# Reading a nanobody interface on Imm1

Let's begin with the surface our binder covers. The target is the immunity protein Imm1 from Amycolatopsis, and the patch is a set of strands with their adjoining loops. It mixes small polar side chains with a little hydrophobic surface and several acidic groups.

Here is the target: MTLVAAVPTFRDGLQGGETVSVTTDEDVTRLVELLTQPWADTGSIQTDEVVLDVHIHDRWGYLLYSGEAGYLITDGDPDSPAAPSETGFPAGSGLSVSRIIDALREFVRTQRLPEAVPWRDAGA

And here is the starting nanobody: QLQLVESGGGLVQAGGSLRLSCTASGSLLVAGWFRQGPGKEREFVAVIFLKTGKTYYVDSVKGRFTISRDNAKNTLYLQMNSLKSEDTAVYYCAARSRDQDAGRYWGKGTRVTVSS

A model of the two together, with the target as the first chain:
């Protein structure tokens, strides 16, 4: 199966975007490296049924799941900051980047809500 | 490219009601409304999943706002009742296209001002 990630970019005063195929665990690592760049915004992987948004800021990563299981954000470390992104992530929703990589790899394999990380209602 | 056009914003007294509309040019997977108040970050307000019709709301609007859809017109609505001054914001329609590459598409926004 081949999924495609989209990453909005803002580089040298210009808005752009990158798309990358995400099939292997190494593809996830490469995606996270791209998302770590200061000119990258919130990326996403979309299937026919599900959208997983991913944001990396400093040492923190954030997920928003939109699908059958709900509308959910990562239930993260209480010390994690709010992340300024196009959708916004509240304080306390961030996790270590390594945990985000694990969740992304699970999502690419299963296309379901990753169990590798804890979740909470995005509206709460 | 998917296009989203909002309408229905305006000035309204606290306690009043307003209905926002968002018309889409294509097939949607998940769609909804975000808002950005003065000096604030953009925040989620309401979403609807087009396949199931399930809806989700930020807690501060539950019981006051209702998201709905008219599939024949490819249009979403946000009915806003019991409006409060803290609801003052630019409201943005946002959606994921069923037919396009990954990514979220945004309308230009419609201003809602709730006066005391």
């Amino acid at each position: 199966m081949t999924l495609v990630a989209a990453v909005p970019t803002f580089r040298d005063g210009l808005q752009g975007g990158e798309t990358v195929s995400v099939t292997t665990d190494e593809d996830v690592t490469r995606l996270v490296e791209l998302l770590t760049q200061p000119w990258a915004d919130t990326g996403s992987i979309q299937t026919d049924e599900v959208v997983l948004d991913v944001h990396i800021h400093d040492r923190w990563g954030y997920l928003l799941y939109s699908g059958e299981a709900g509308y959910l954000i990562t239930d993260g470390d209480p010390d994690s900051p709010a992340a300024p992104s196009e959708t916004g992530f509240p304080a306390g929703s961030g996790l270590s980047v390594s945990r985000i990589i694990d969740a992304l790899r699970e999502f690419v394999r299963t296309q379901r809500l990753p169990e590798a990380v804890p979740w909470r209602d995005a509206g709460a | 490219q998917l296009q989203l056009v909002e309408s229905g914003g305006g000035l309204v007294q606290a306690g009043g009601s307003l209905r926002l509309s968002c018309t889409a040019s294509g097939s949607l997977l998940v769609a909804g409304w975000f808002r950005q108040g003065p000096g604030k970050e953009r925040e989620f307000v309401a979403v609807i999943f087009l396949k199931t019709g399930k809806t989700y709301y930020v807690d501060s609007v539950k019981g006051r706002f209702t998201i709905s859809r008219d599939n024949a017109k490819n249009t979403l609505y946000l009915q806003m009742n019991s409006l409060k001054s803290e609801d003052t914001a630019v409201y943005y329609c946002a959606a994921r296209s069923r037919d396009q590459d990954a990514g979220r598409y945004w309308g230009k926004g419609t201003r809602v001002t709730v006066s005391s």

Every structure and every shift in binding that follows is computed, with nothing measured. Residues are numbered sequentially along each chain, without an antibody scheme. Each candidate is built on the best design so far, the baseline, and compared with it. Its changes carry forward only if it ranks higher.

## Around the target's Tyr71 and Asp53

We start with V47Y+F49S+Y56H+R96I, and the prediction is a probable impairment, a large one. In the baseline, binder residues Val47, Phe49 and Tyr56 gather around the target's Tyr71. The binder's Arg96 hydrogen-bonds to target Ser44, lies against Val51 and forms a salt bridge with Asp53. This candidate disturbs both regions and cannot be placed reliably on the target, so we cannot divide the blame.

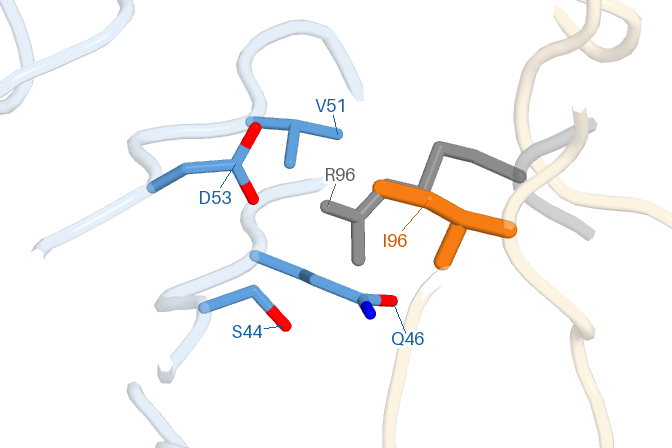
R96I beside target Ser44, Gln46, Val51 and Asp53, with the old side chain gray, the new one orange and the target's residues blue. These views use one predicted model apiece and draw its polar contacts as dashes; some don't hold up in repeat predictions, and the text doesn't count them.

The V47Y+K51R variant is predicted to lose much of its affinity. Locally it looks attractive: binder Tyr47 reaches target Ser66 as well as Tyr71, and binder Arg51 pairs with target Asp48 and Glu49. But the pose shifts. Binder Phe34 leaves target Thr87, and the backbone hydrogen bond from binder Asp59 to target Gly123 breaks. The larger side chains may win their contacts at the expense of the overall fit.

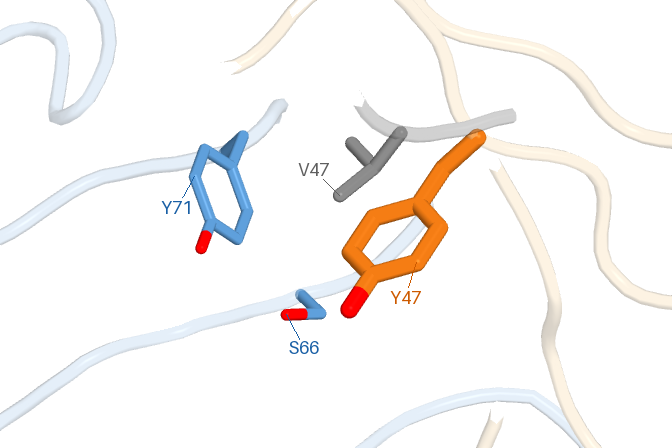
V47Y beside target Ser66 and Tyr71.

With F49L+Y56Q+R96D+G103Y, predicted binding suffers badly. No dependable pose emerges, so we reason from the baseline. Aspartate at binder position 96 would put a negative charge where arginine pairs with the target's Asp53, and glutamine at 56 removes a ring that rests on target Gly70 and Tyr71. Either could be costly.

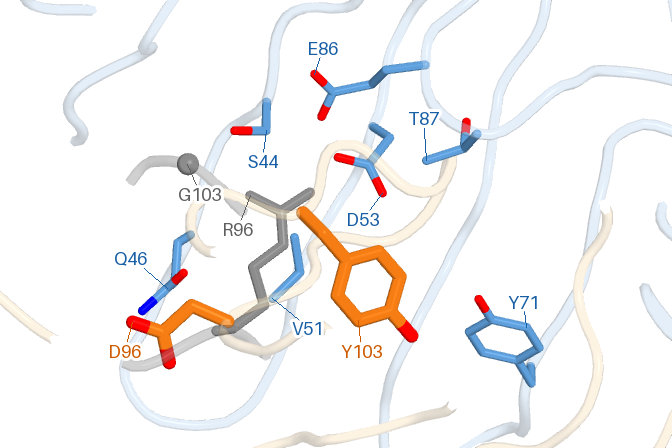
R96D and G103Y, laid onto the baseline pose, with target residues including Ser44, Gln46, Val51 and Asp53.

## Across the target's Gln46 and Thr87

What L29N+S97L+A102Y+R104L does to modelled binding is reduce it sharply. The binder loses Arg104's salt bridge to target Asp53 and Ser97's backbone hydrogen bond to target Gln46. In a shifted pose, binder Asn29 bonds to that glutamine, while binder Tyr102 spreads over target Pro8 and Gly17 through Thr19. Apparently the new surface does not repay what is given up.

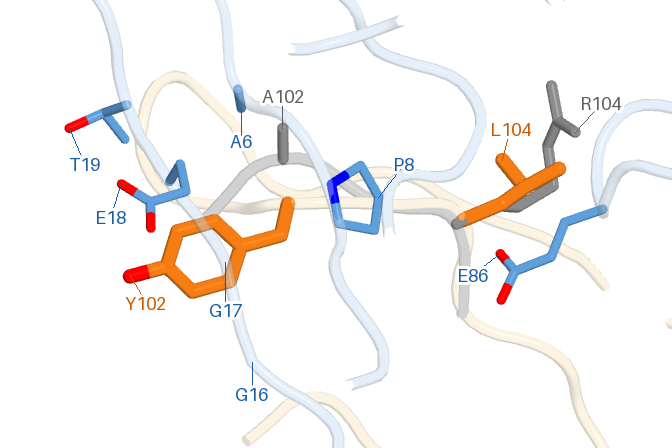
A102Y and R104L, with the old binder laid onto the new pose, near target Pro8, Gly17, Glu18, Thr19 and Glu86.

Per the model, binding after L29G+R96I moves far downward. Binder Ile96 still lies against target Val51, but a hydrocarbon cannot reproduce arginine's bonds to Ser44 and Asp53. Glycine at binder position 29 gives up leucine's packing against target Gln46 and Glu49, and the nanobody shifts. Hydrophobic contact at 96 seems insufficient here, though the missing leucine may matter too.

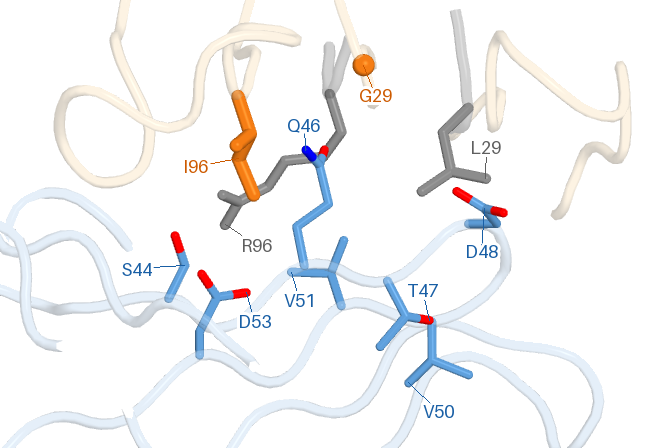
R96I and L29G with target residues including Ser44, Gln46, Val51 and Asp53.

Next is K51E+R96P+S97T+R104S, computed as a probable and severe impairment. The binder gives up Lys51's salt bridge to target Glu49, along with those from Arg96 and Arg104 to target Asp53. The model finds no convincing arrangement. Stripping positive charge from a face that meets acidic residues is a plausible cause, and proline may also distort the loop.

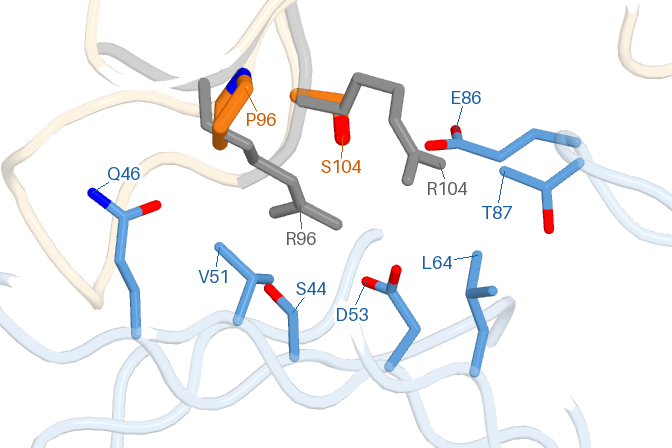
R96P and R104S, laid onto the baseline pose, near target Ser44, Val51, Asp53 and Thr87.

The L29Q+S97T+Q100Y+R104K variant is expected to lose affinity. Binder Gln29 and Tyr100 both rest against target Gln46, but Thr97 lacks the backbone bond that serine makes there. Binder Lys104 keeps the positive charge yet holds neither Asp53 nor Thr87 of the target. That suggests arginine's reach and shape count as well as its charge.

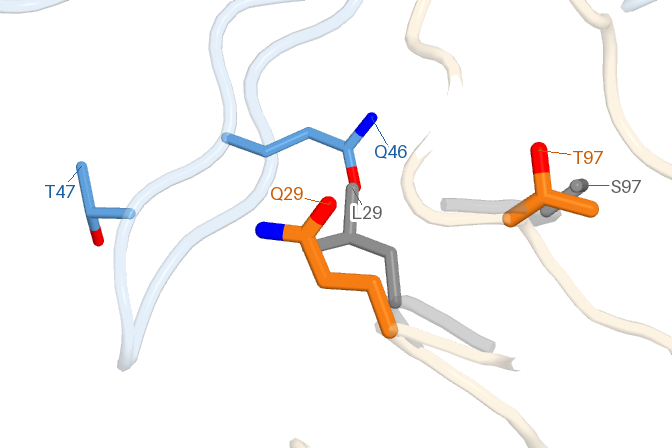
L29Q and S97T, with the old binder laid onto the new pose, beside target Gln46 and Thr47.

As for L29S+F49H+R96W+R104Q, predicted binding suffers heavily. The binder arginines that pair with target Asp53 are replaced, and Leu29 and Phe49, which supply packing, become more polar. Without a trustworthy pose, we cannot tell whether lost charge, lost packing or the bulk of tryptophan matters most.

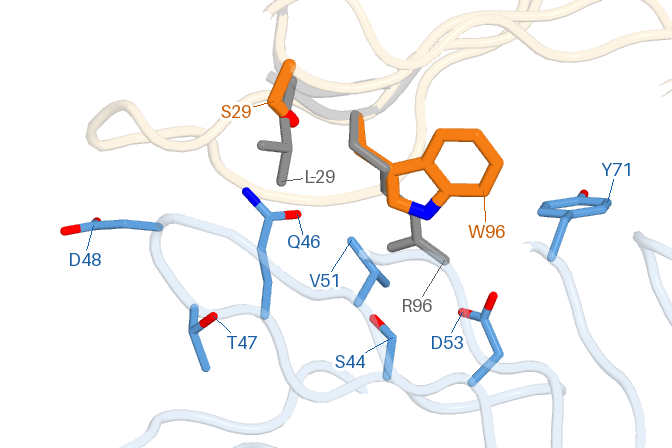
R96W and L29S, laid onto the baseline pose, near target Ser44, Gln46, Val51 and Asp53.

What R96K+A102M does to predicted binding is improve it. Binder Lys96 gives up the salt bridge to target Asp53, but keeps Ser44 and Val51 and adds a hydrogen bond to Gln46. Binder Met102 reaches target Thr19, and binder Asp101 settles against target Gln46. So the salt bridge from position 96 appears replaceable. Either change could explain the gain, and both enter the baseline.

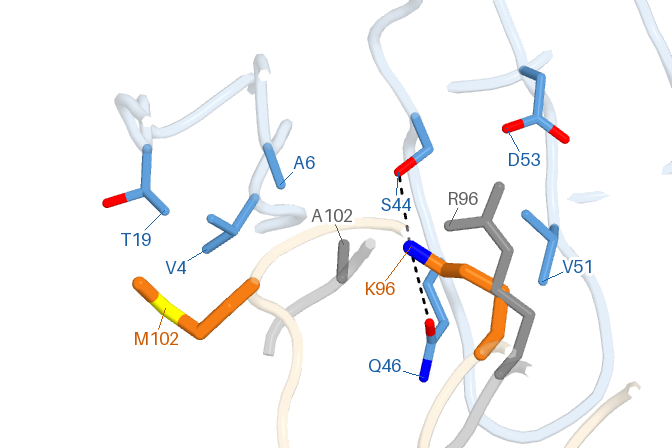
R96K and A102M with target residues including Thr19, Ser44, Gln46, Val51 and Asp53.

## The target's stretch from Ser66 to Tyr71

For F49E+Y56N+D101N+R104I, the forecast is a probable impairment, and a large one. Binder Phe49 and Tyr56 cover this stretch with their rings in the baseline. Both become polar side chains, while isoleucine at 104 cannot pair with target Asp53. The resulting complex is too uncertain for us to read new contacts.

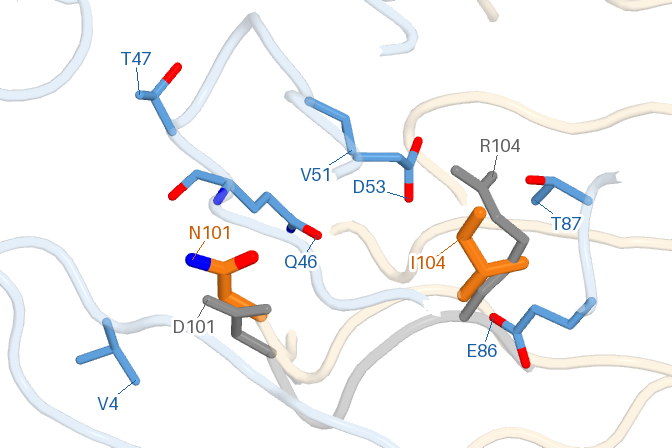
R104I and D101N, laid onto the baseline pose, near target Gln46, Asp53, Glu86 and Thr87.

The F49L+T52Y variant is predicted to keep about the affinity of the baseline. Binder Leu49 holds target Ser66 and Gly67 but lets go of Gly70 and Tyr71. Binder Tyr52, at a position with no lasting contact before, hydrogen-bonds to target Glu49 and leans on Glu68. Loss and gain may cancel, or both may be minor. Neither change is kept.

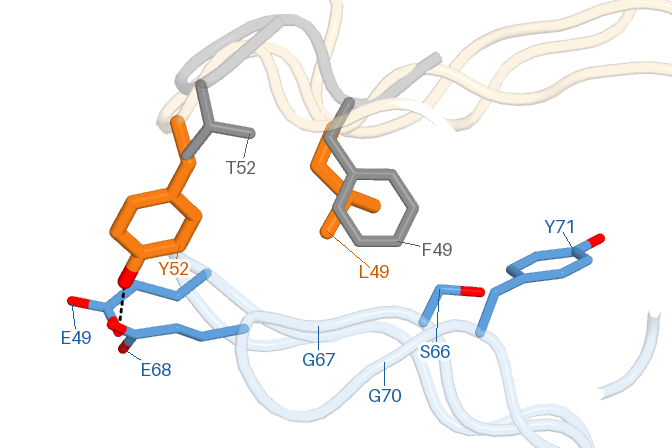
F49L and T52Y near target Glu49, Ser66, Gly67, Glu68 and Tyr71.

With V30D+Y56V+R98Q+D101S, computed binding suffers greatly, and no clear pose remains. Valine probably cannot span target Gly70 and Tyr71 as the binder's Tyr56 does. Adding Asp30 and removing Arg98 also make the binder more negative near an acidic surface, even though the original residues only graze the target.

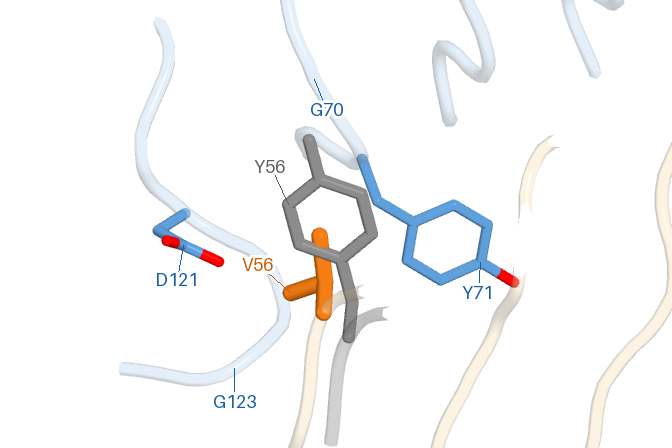
Y56V with target Gly70, Tyr71, Asp121 and Gly123.

## The target's Val51 and Asp53, and their neighbours

Turning to K96Y+Q100G, predicted binding improves. Binder Tyr96 lies on target Val51 and hydrogen-bonds to Asp53, in place of lysine's bonds to Ser44 and Gln46. A ring tipped with a hydroxyl plausibly suits a hydrophobic residue beside an acid. Binder position 100 has no lasting contact before or after, but glycine could alter how the loop bends, so tyrosine cannot take sole credit. Both changes join the baseline.

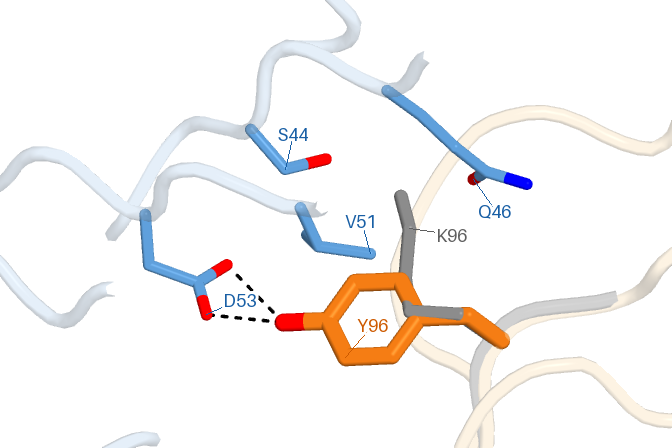
K96Y beside target Ser44, Gln46, Val51 and Asp53.

What Y96D+R98Y+M102Y+R104M does to expected binding is cut it drastically. The target's Asp53 loses its partners, binder Tyr96 and Arg104, and is offered another aspartate instead. Repulsion is a reasonable guess, but the model cannot settle on a pose, and the roles of the new tyrosines stay unknown.

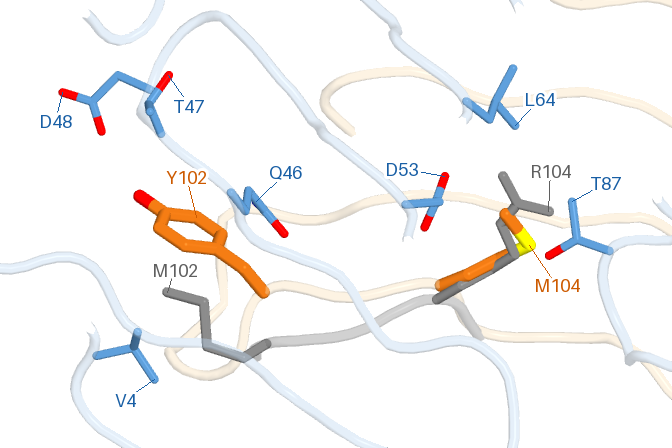
R104M and M102Y, laid onto the baseline pose, near target Val4, Gln46, Asp53 and Thr87.

Per the model, binding after F49D+Y96H moves neither up nor down to speak of. Binder His96 preserves the packing on target Val51 and the hydrogen bond to Asp53, and also meets Gln46. Binder Asp49 merely brushes target Gly67, abandoning phenylalanine's contact with Ser66 and Tyr71. The ring at 49 may be dispensable, unless histidine offsets its loss. The baseline stands.

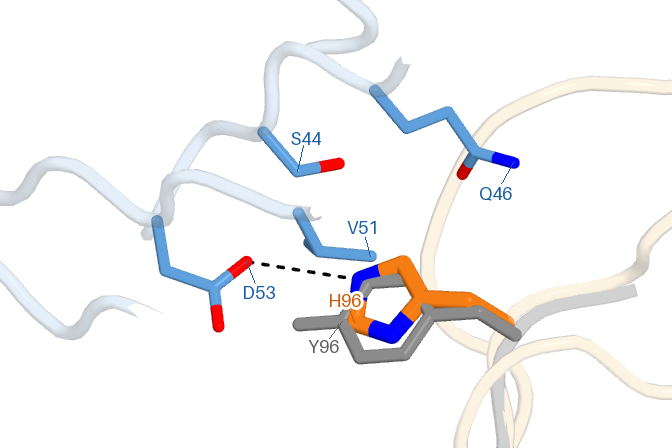
Y96H beside target Ser44, Gln46, Val51 and Asp53.

Now Y56N+R104Q: a probable impairment, predicted to be large. Asparagine removes the binder's ring from target Gly70 and Tyr71, and neutral glutamine cannot form a salt bridge with target Asp53. Even with binder Tyr96 intact, no reliable pose appears. At least one of these positions seems to matter greatly, though this pairing cannot say which.

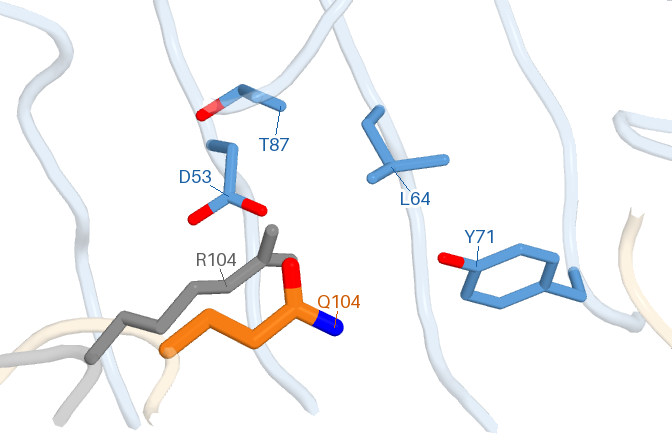
R104Q with target Asp53, Leu64, Tyr71 and Thr87.

The K51R+Y96H variant is expected to hold roughly the baseline's affinity. Binder Arg51 only skims target Glu49, so lysine's salt bridge is gone. Binder His96 again rests on target Gln46 and Val51, this time bonding to Ser44. Histidine looks like a workable substitute, and the salt bridge from 51 looks optional, but neither change carries forward.

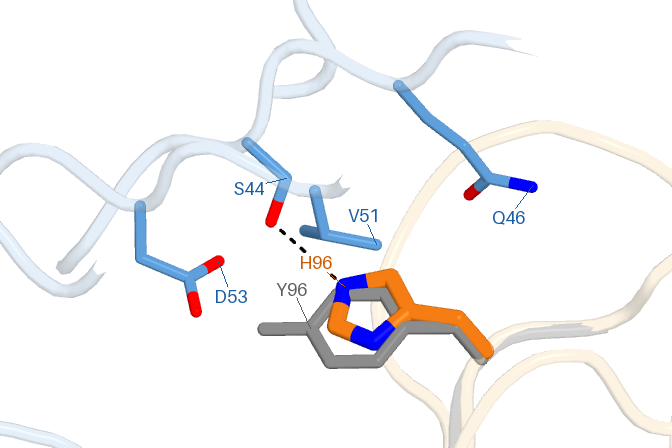
Y96H among target Ser44, Gln46, Val51 and Asp53.

## The flanks at the target's Gly67 and Ala6

In the case of F49W+Y96F+R98L+G103M, modelled binding suffers. Binder Trp49 spreads across target Glu49 to Val51 and bonds to Ser66, while binder Met103 covers target Ala6 to Pro8. Yet binder Phe96 has no hydroxyl for target Asp53. The binder also loses Lys51's salt bridge to target Glu49 and Ser97's backbone bond to target Gln46. The added contacts apparently fail to cover those losses.

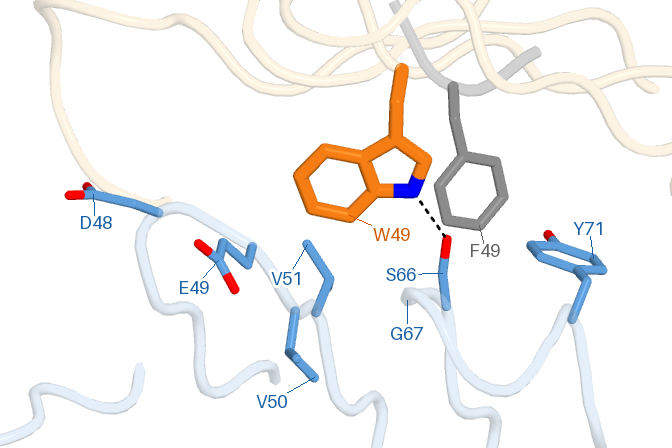
F49W with target residues including Glu49, Val50, Val51, Ser66 and Tyr71.

What F49L+T52D+M102A+G103N does to predicted binding is improve it. Binder Ala102 sits against target Val4 and Ala5 and makes backbone hydrogen bonds with Ser44 and Gln46. Binder Arg104 trades its hydrogen bond to target Thr87 for bonds to the backbone of Thr42 and Gly43. Of the other binder residues, Leu49 rests only on target Gly67, Asn103 brushes target Ala6, and Asp52 has no lasting contact.

A small side chain may let the loop lie closer. But the starting design also has Ala102, without those bonds, so the surrounding changes probably matter. All four changes are kept.

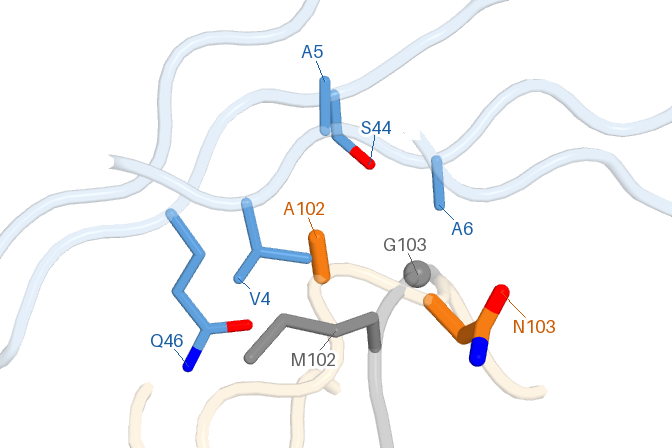
M102A and G103N beside target Val4, Ala5, Ala6, Ser44 and Gln46.

## The whole interface

That candidate is the best of the series, with a confidently modelled interface and predicted binding far better than the start's. Relative to the start, it carries F49L+T52D+R96Y+Q100G+G103N.

Here is its sequence: QLQLVESGGGLVQAGGSLRLSCTASGSLLVAGWFRQGPGKEREFVAVILLKDGKTYYVDSVKGRFTISRDNAKNTLYLQMNSLKSEDTAVYYCAAYSRDGDANRYWGKGTRVTVSS

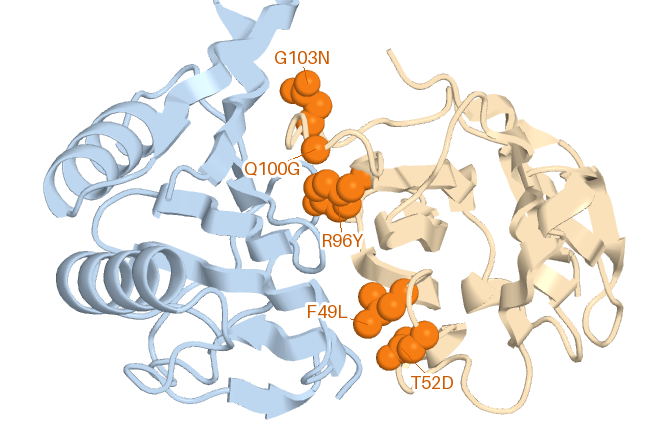
The whole final complex, with the target pale blue, the binder pale orange and the side chains that differ from the start as orange spheres.

So what does Imm1 want from a binder? The predictions favor arginine at binder position 104, which ends up pairing with target Asp53 and Glu86, and tyrosine at 56, over target Gly70 and Tyr71. Every candidate that replaces either ranks lower, although neither is changed alone. At binder position 96, they favor a side chain that both lies on target Val51 and hydrogen-bonds nearby. Tyrosine does this in the best design, and histidine looks comparable. Isoleucine, phenylalanine, tryptophan, proline and aspartate appear there only in candidates that rank lower.

Around that core, the best model keeps binder Phe44 and Val47 on target Tyr71, and binder Phe34 and Trp106 at target Thr87 and Glu86. Backbone hydrogen bonds link binder Ser97 and Ala102 to target Gln46, and binder Asp59 to target Gly123. Binder positions 49 and 52 seem more forgiving, and each can even accept an aspartate in some combinations.

The predictions argue against placing an acid opposite the target's Asp53, stripping away that residue's polar partners, or adding bulk that gains new contacts while displacing established ones.